# Reading an antibody interface on a Sphingobium PqqD chaperone

An aspartate in a target loop, ringed by antibody tyrosines and an arginine, marks this site on the HPr-rel-A system PqqD family peptide chaperone from an unclassified Sphingobium. The binder is an antibody Fv with heavy (HC) and light (LC) variable domains. Every structure and outcome here comes from computational prediction, and none is measured.

Target sequence: MTVPTRYRAAPATDLIVRALDDITLIYHRPSSQTHMVASPVPEILDALRTTPLTAPLPEREGPGVGSERSEPPAHATQTPAQILTTLSTHFDLGDPATARPVIAAHLEEMVALGLIHRA

Starting binder: VH: EVQLQQSGPELVKPGASVKVSCKASGYTFTFFDMYWVKQSHGKSLEWIGYILDSFGIISYNQKFKGKATLTVDKSSSTAFMHLNSLTSEDSAVYYCARRYSVSIFGYAYWGQGTSVTVSS VL: DIVLTQSPASLAVSLGQRATISCKASQSLLIGGIILLNWYQQKPGQPPKLLIYANSNRFSAIPARFSGSGSGTDFTLNIHPVQEEDAATYYCQQSVSYPYTFGGGTKLEIK

Numbering runs sequentially along each chain. Binder residues carry HC or LC, and unprefixed residues, such as that aspartate, Asp22, belong to the target. Each mutant is built on and compared with the reference, the best design so far.

## Mutant 1

Do HC phenylalanine 55 to glutamate and LC glycine 32 to arginine improve, impair or maintain binding?

They likely impair it severely, and no reliable complex emerges. In the reference, HC Phe55 lies against Pro40, Glu43, Phe91 and Leu93, while the LC Gly32 backbone hydrogen-bonds to Thr34. The new side chains could meet like charges at Glu43 and Arg18, respectively, so either may be responsible.

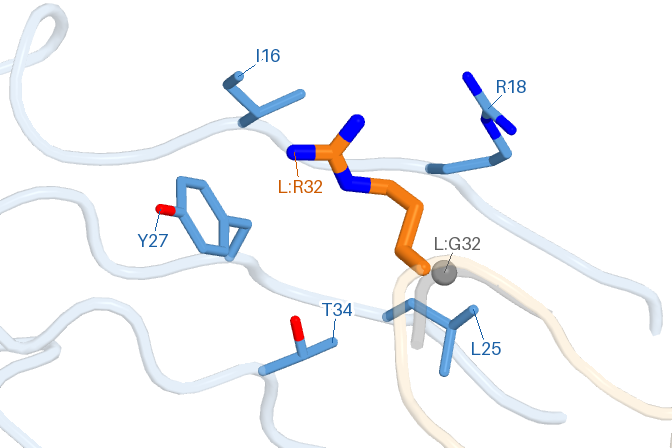
LC glycine 32 to arginine near Arg18, Leu25 and Thr34, with the old residue gray, the new one orange and the target blue. Throughout, dashed lines are the polar contacts of just the one model drawn; the discussion ignores those that don't recur across predictions.

## Mutant 2

With HC phenylalanine 55 to methionine and LC glycine 32 to glutamine, is binding tighter?

No, it is predicted to be about as tight. HC Met55 keeps Pro40, Glu43 and Phe91 but loses Leu93, suggesting that a flexible nonpolar chain can stand in for the ring. LC Gln32 retains the backbone bond to Thr34 and adds packing there.

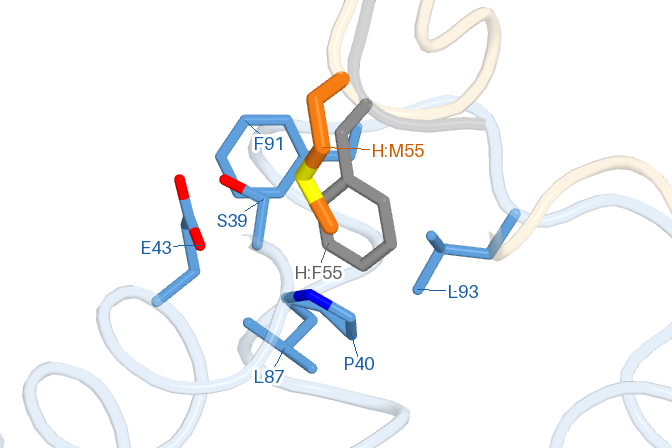
HC phenylalanine 55 to methionine beside Pro40, Glu43, Phe91 and Leu93.

## Mutant 3

Would HC serine 54 to isoleucine with LC serine 95 to tryptophan mature affinity?

No, predicted affinity erodes. Both serines only graze the target, whereas HC Ile54 presses on Leu93 and LC Trp95 on Ile23. However, HC Phe55 loses Leu93 and HC Phe32 loses His106, so the added bulk may displace existing contacts.

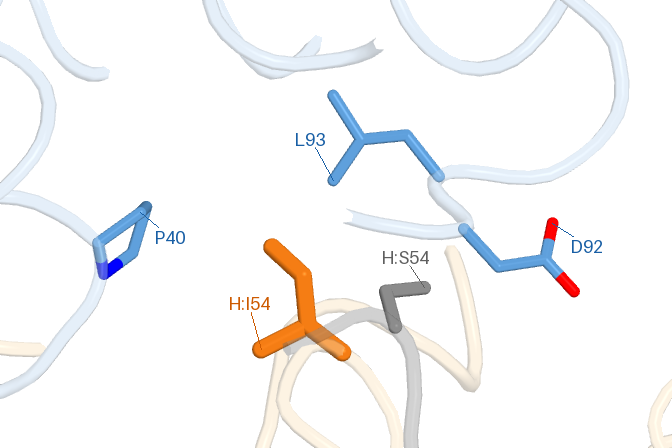
HC serine 54 to isoleucine near Pro40, Asp92 and Leu93.

## Mutant 4

Is HC phenylalanine 31 to glutamate worth making?

Probably not, as predicted binding falls sharply. The ring rests on Leu93 and the helical residues Ala99 and Val102, and the mutant yields no dependable pose. This nonpolar patch presumably cannot repay the cost of stripping water from a carboxylate.

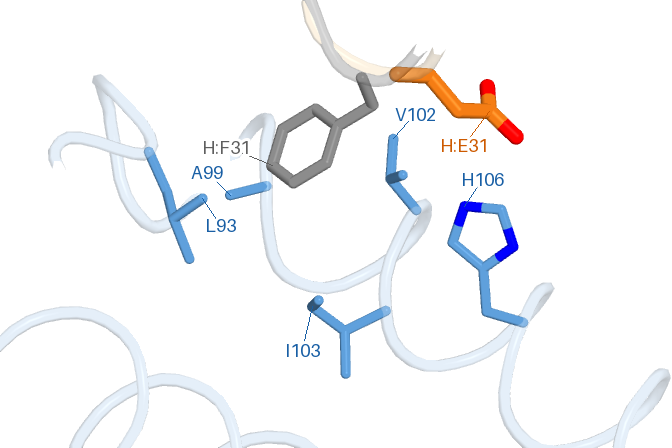
HC phenylalanine 31 to glutamate facing Leu93, Ala99 and Val102.

## Mutant 5

Are HC phenylalanine 31 to tyrosine and HC serine 54 to phenylalanine predicted to strengthen or weaken binding?

They are predicted to weaken it greatly, leaving the complex uncertain. Both original residues border Leu93. A hydroxyl on the nonpolar patch or an extra ring crowding that corner could be the cause, and this pair cannot separate them.

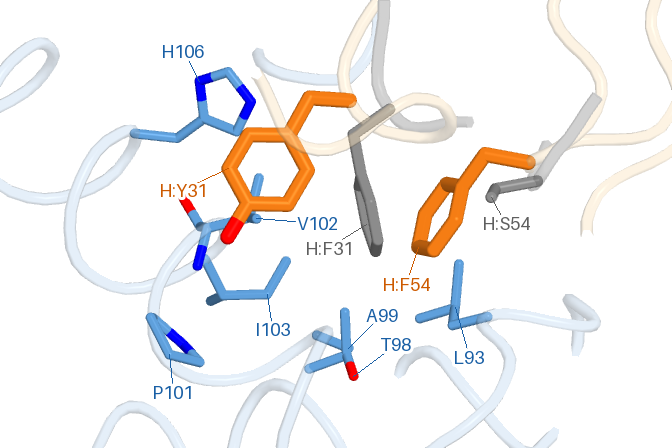
HC phenylalanine 31 to tyrosine and HC serine 54 to phenylalanine, overlaid on the earlier pose near Leu93, Ala99 and Val102.

## Mutant 6

Do HC arginine 99 to glutamate and LC isoleucine 34 to asparagine weaken or strengthen the association?

They do neither, by prediction. HC Glu99 gives up the salt bridge to Asp22 and finds no lasting partner, while LC Asn34 keeps Met36 but loses Thr34. The bridge appears dispensable here, perhaps because HC Tyr35 and LC Tyr100 also hydrogen-bond to Asp22.

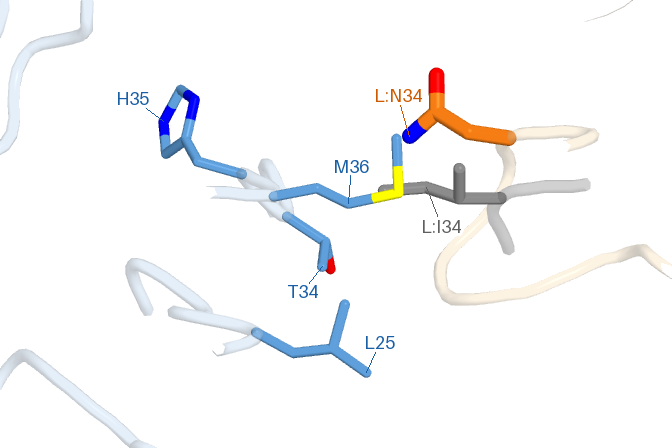
LC isoleucine 34 to asparagine beside Thr34 and Met36.

## Mutant 7

Should HC phenylalanine 31 to leucine with HC tyrosine 50 to asparagine improve, impair or maintain binding?

The pair likely maintains it. HC Leu31 holds Val102 but lets go of Leu93 and Ala99, and HC Asn50 only brushes Asp22, where the tyrosine packs. Nonpolar character at HC 31 seems to matter more than the ring itself.

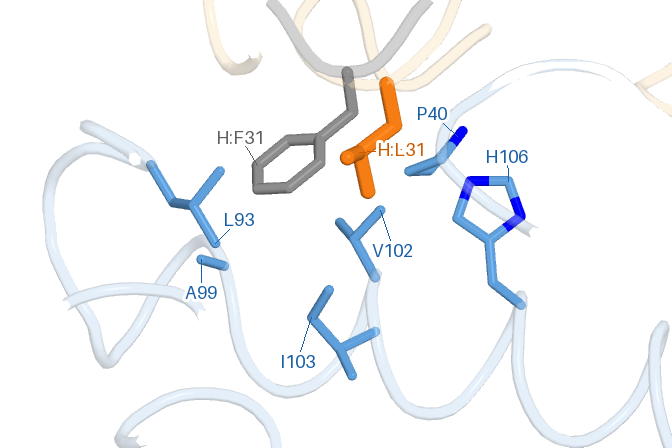
HC phenylalanine 31 to leucine near Leu93, Ala99 and Val102.

## Mutant 8

Do HC arginine 99 to asparagine and LC glycine 32 to tyrosine give tighter binding than the reference?

No, modelled binding is about equal. The Asp22 salt bridge disappears again. LC Tyr32 trades the Thr34 backbone bond for a hydrogen bond to Arg18 and packing against Arg18 and Leu25, so this strand surface has room for a large side chain.

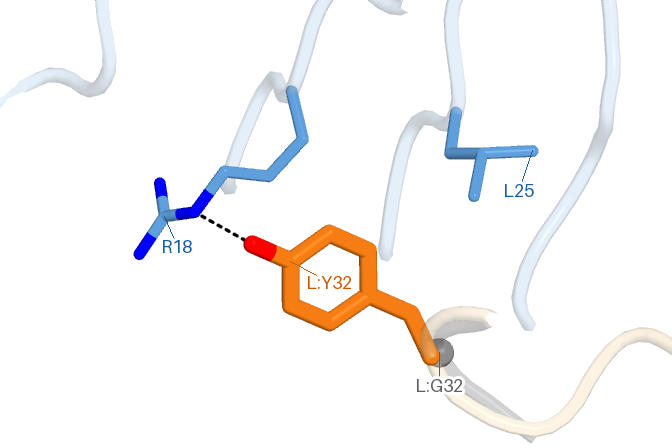
LC glycine 32 to tyrosine against Arg18 and Leu25.

## Mutant 9

Would HC phenylalanine 55 to tyrosine with HC arginine 99 to serine count as affinity maturation?

No, predicted affinity drops steeply, and the binder has no trustworthy placement. The pair adds a hydroxyl to the ring beside Phe91 and Leu93 and removes the charge partner of Asp22. Since other mutants tolerate losing that bridge, the old contacts do not readily explain the fall.

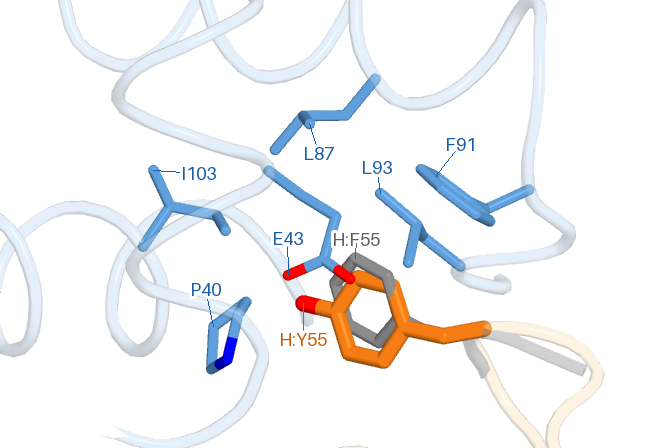
HC phenylalanine 55 to tyrosine near Pro40, Glu43, Phe91 and Leu93.

## Mutant 10

Are HC tyrosine 50 to aspartate and LC alanine 54 to leucine worthwhile?

Not for binding, where little change is expected. HC Asp50 replaces packing on Asp22 with a nearby like charge. LC Leu54 reaches Met36, which the alanine does not steadily touch, but LC Ile34 loses that contact. Gains and losses may cancel.

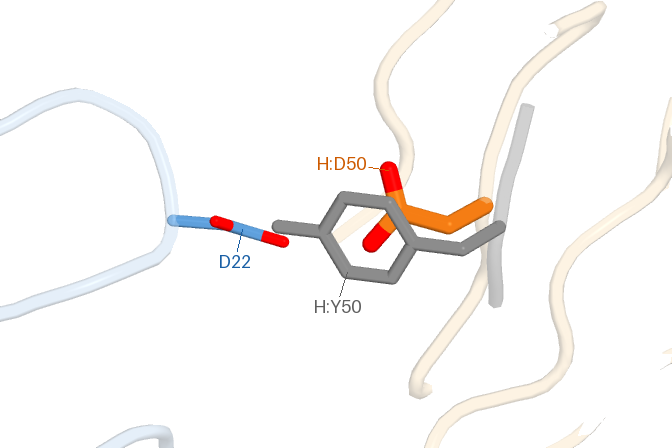
HC tyrosine 50 to aspartate beside Asp22.

## Mutant 11

Is HC serine 101 to histidine predicted to strengthen or weaken binding?

Neither, as predicted binding stays about level. The serine hardly reaches Glu109, while histidine packs against it and forms a hydrogen bond. Meanwhile, HC Phe32 loses His106 and LC Tyr98 loses Asp22, which may offset the new bond.

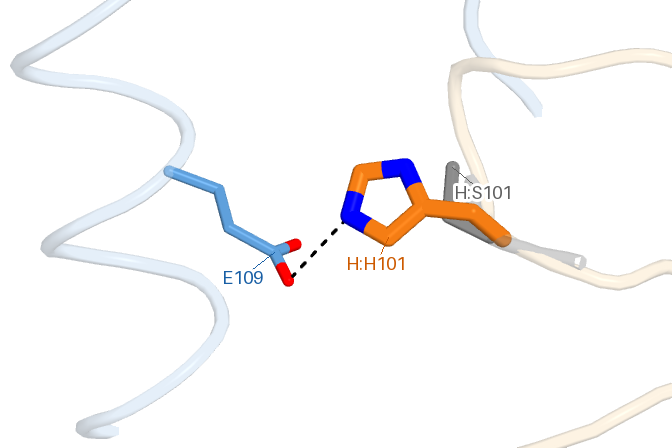
HC serine 101 to histidine beside Glu109.

## Mutant 12

Do HC phenylalanine 32 to tryptophan and HC valine 102 to isoleucine loosen or tighten the association?

The computed association barely moves. HC Trp32 meets His106 as the phenylalanine does. HC Ile102 keeps Val41 and Glu109 and adds His106, but loses the backbone hydrogen bond to Ala38, an apparently even exchange.

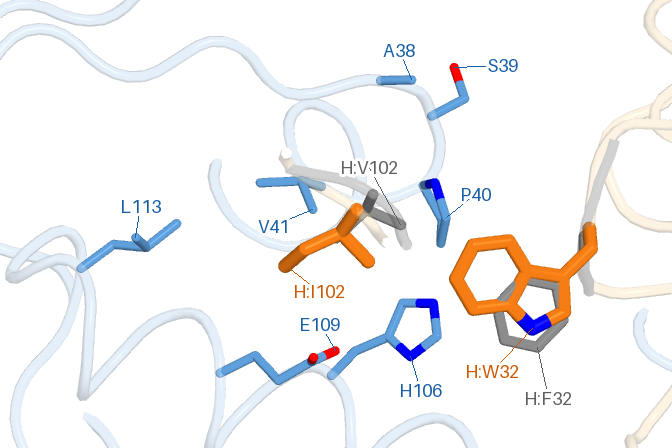
HC valine 102 to isoleucine and HC phenylalanine 32 to tryptophan near Ala38, Val41, His106 and Glu109.

## Mutant 13

Will HC serine 103 to tyrosine and LC isoleucine 31 to glutamate improve, impair or maintain binding?

They likely improve it, and this mutant becomes the reference. Where the serine touches only Leu113, HC Tyr103 also covers Val37, Val41 and Glu109, hydrogen-bonding to the last. LC Glu31 keeps Leu20 and exchanges Leu25 for a salt bridge with Arg18. Better surface filling and charge pairing are both plausible contributors.

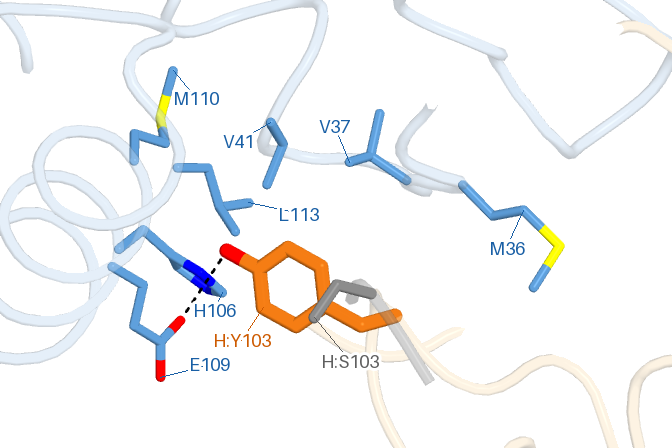
HC serine 103 to tyrosine among Val37, Val41, Glu109 and Leu113.

## Mutant 14

With HC arginine 99 to aspartate and LC tyrosine 98 to proline, does the binder hold more tightly?

No, it is predicted to hold far less tightly, with no credible pose. The reference bridges HC Arg99 to Asp22, while LC Tyr98 packs on Asp21 and Asp22 and bonds to Asp21 through its backbone. Proline lacks both the aromatic ring and the backbone NH. Glutamate is tolerated at HC 99, which casts suspicion on the proline without isolating it.

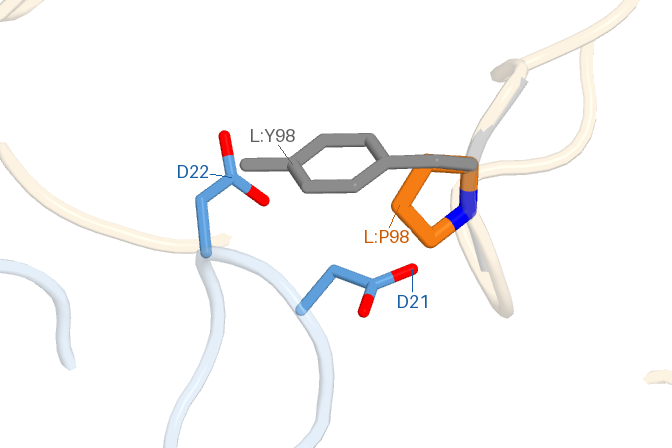
LC tyrosine 98 to proline, overlaid on the earlier pose beside Asp21 and Asp22.

## Mutant 15

Would LC glycine 32 to leucine be an affinity-maturing change?

Yes, predicted affinity rises, and the substitution joins the reference. LC Leu32 preserves the Thr34 backbone bond while packing on Arg18 and Leu25, a combination that neither glutamine nor tyrosine achieves in earlier mutants and that may explain the gain. Elsewhere, HC Tyr103 switches its hydrogen bond from Glu109 to His106.

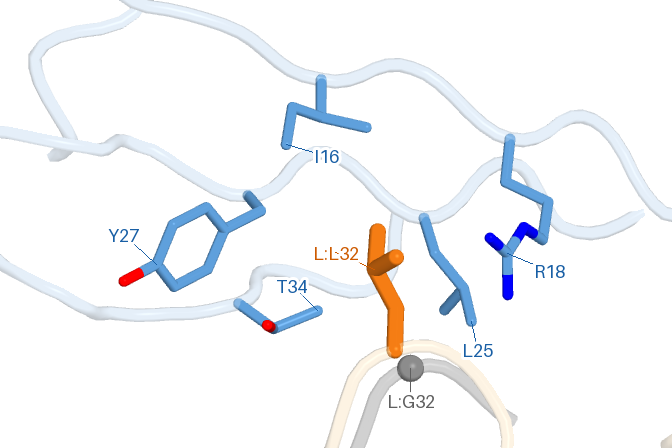
LC glycine 32 to leucine among Arg18, Leu25 and Thr34.

## Mutant 16

Are HC phenylalanine 105 to proline and LC serine 95 to leucine worth making?

Probably, yes. A gain in binding is predicted, and both carry forward. HC Pro105 keeps Ile23 and Met36 but releases Ala38. LC Leu95 turns a glancing contact with Ile23 into packing, and LC Tyr53 now reaches Met36. The smaller, stiffer proline may make room for the leucine, though their separate effects are unknown.

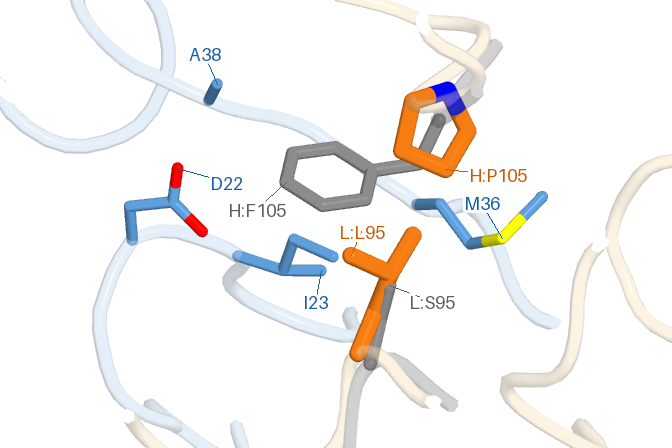
HC phenylalanine 105 to proline and LC serine 95 to leucine around Ile23, Met36 and Ala38.

## Mutant 17

Are HC phenylalanine 55 to tyrosine and LC valine 96 to leucine expected to strengthen or weaken binding?

Neither, with predicted binding roughly unchanged, so the reference stands. HC Tyr55 retains Ser39, Pro40, Glu43, Phe91 and Leu93, and LC Leu96 packs on Leu20, which valine only skims. Tyrosine can therefore fit at HC 55, and the loss in mutant 9 seems to depend on its partner substitution or background.

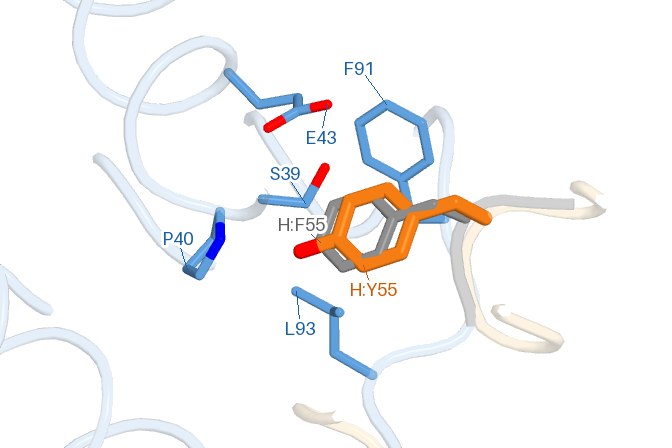
HC phenylalanine 55 to tyrosine beside Ser39, Pro40, Glu43, Phe91 and Leu93.

## What does this target want from a binder?

The best design is mutant 16, which carries HC Tyr103 and Pro105 with LC Glu31, Leu32 and Leu95. Its interface is confidently modelled, and its predicted binding is far better than at the start.

Final binder: VH: EVQLQQSGPELVKPGASVKVSCKASGYTFTFFDMYWVKQSHGKSLEWIGYILDSFGIISYNQKFKGKATLTVDKSSSTAFMHLNSLTSEDSAVYYCARRYSVYIPGYAYWGQGTSVTVSS VL: DIVLTQSPASLAVSLGQRATISCKASQSLLELGIILLNWYQQKPGQPPKLLIYANSNRFSAIPARFSGSGSGTDFTLNIHPVQEEDAATYYCQQLVSYPYTFGGGTKLEIK

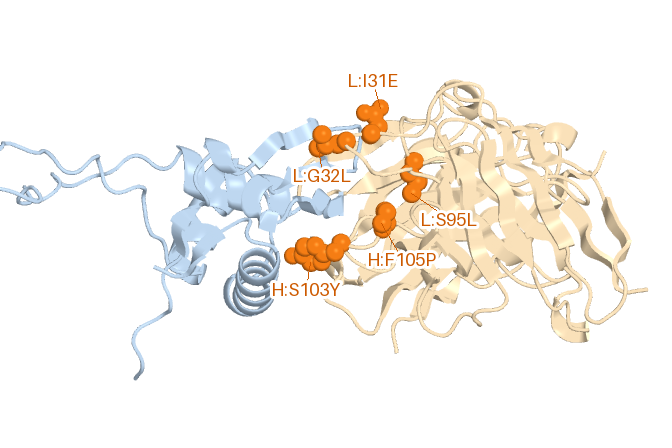
The final complex, with the target pale blue, the binder pale orange and the changed side chains as orange spheres.

The predictions favor nonpolar side chains at HC 31, against Leu93, Ala99 and Val102, and an aromatic ring or methionine at HC 55, against Pro40 and Phe91. Around Asp21 and Asp22, they favor keeping HC Tyr35, LC Tyr98 and LC Tyr100, while the HC Arg99 salt bridge is sometimes expendable.

The clearest single predicted gain is leucine at LC 32, which covers Arg18 and Leu25 without sacrificing its backbone bond. The other gains come in pairs: tyrosine at HC 103 between Val41 and Leu113 with glutamate at LC 31 facing Arg18, and proline at HC 105 with leucine at LC 95 around Ile23.

The predictions argue most directly against glutamate at HC 31. Bulk at HC 54, glutamate at HC 55, arginine at LC 32, tryptophan at LC 95 and proline at LC 98 also warrant caution, though each appears only alongside another substitution.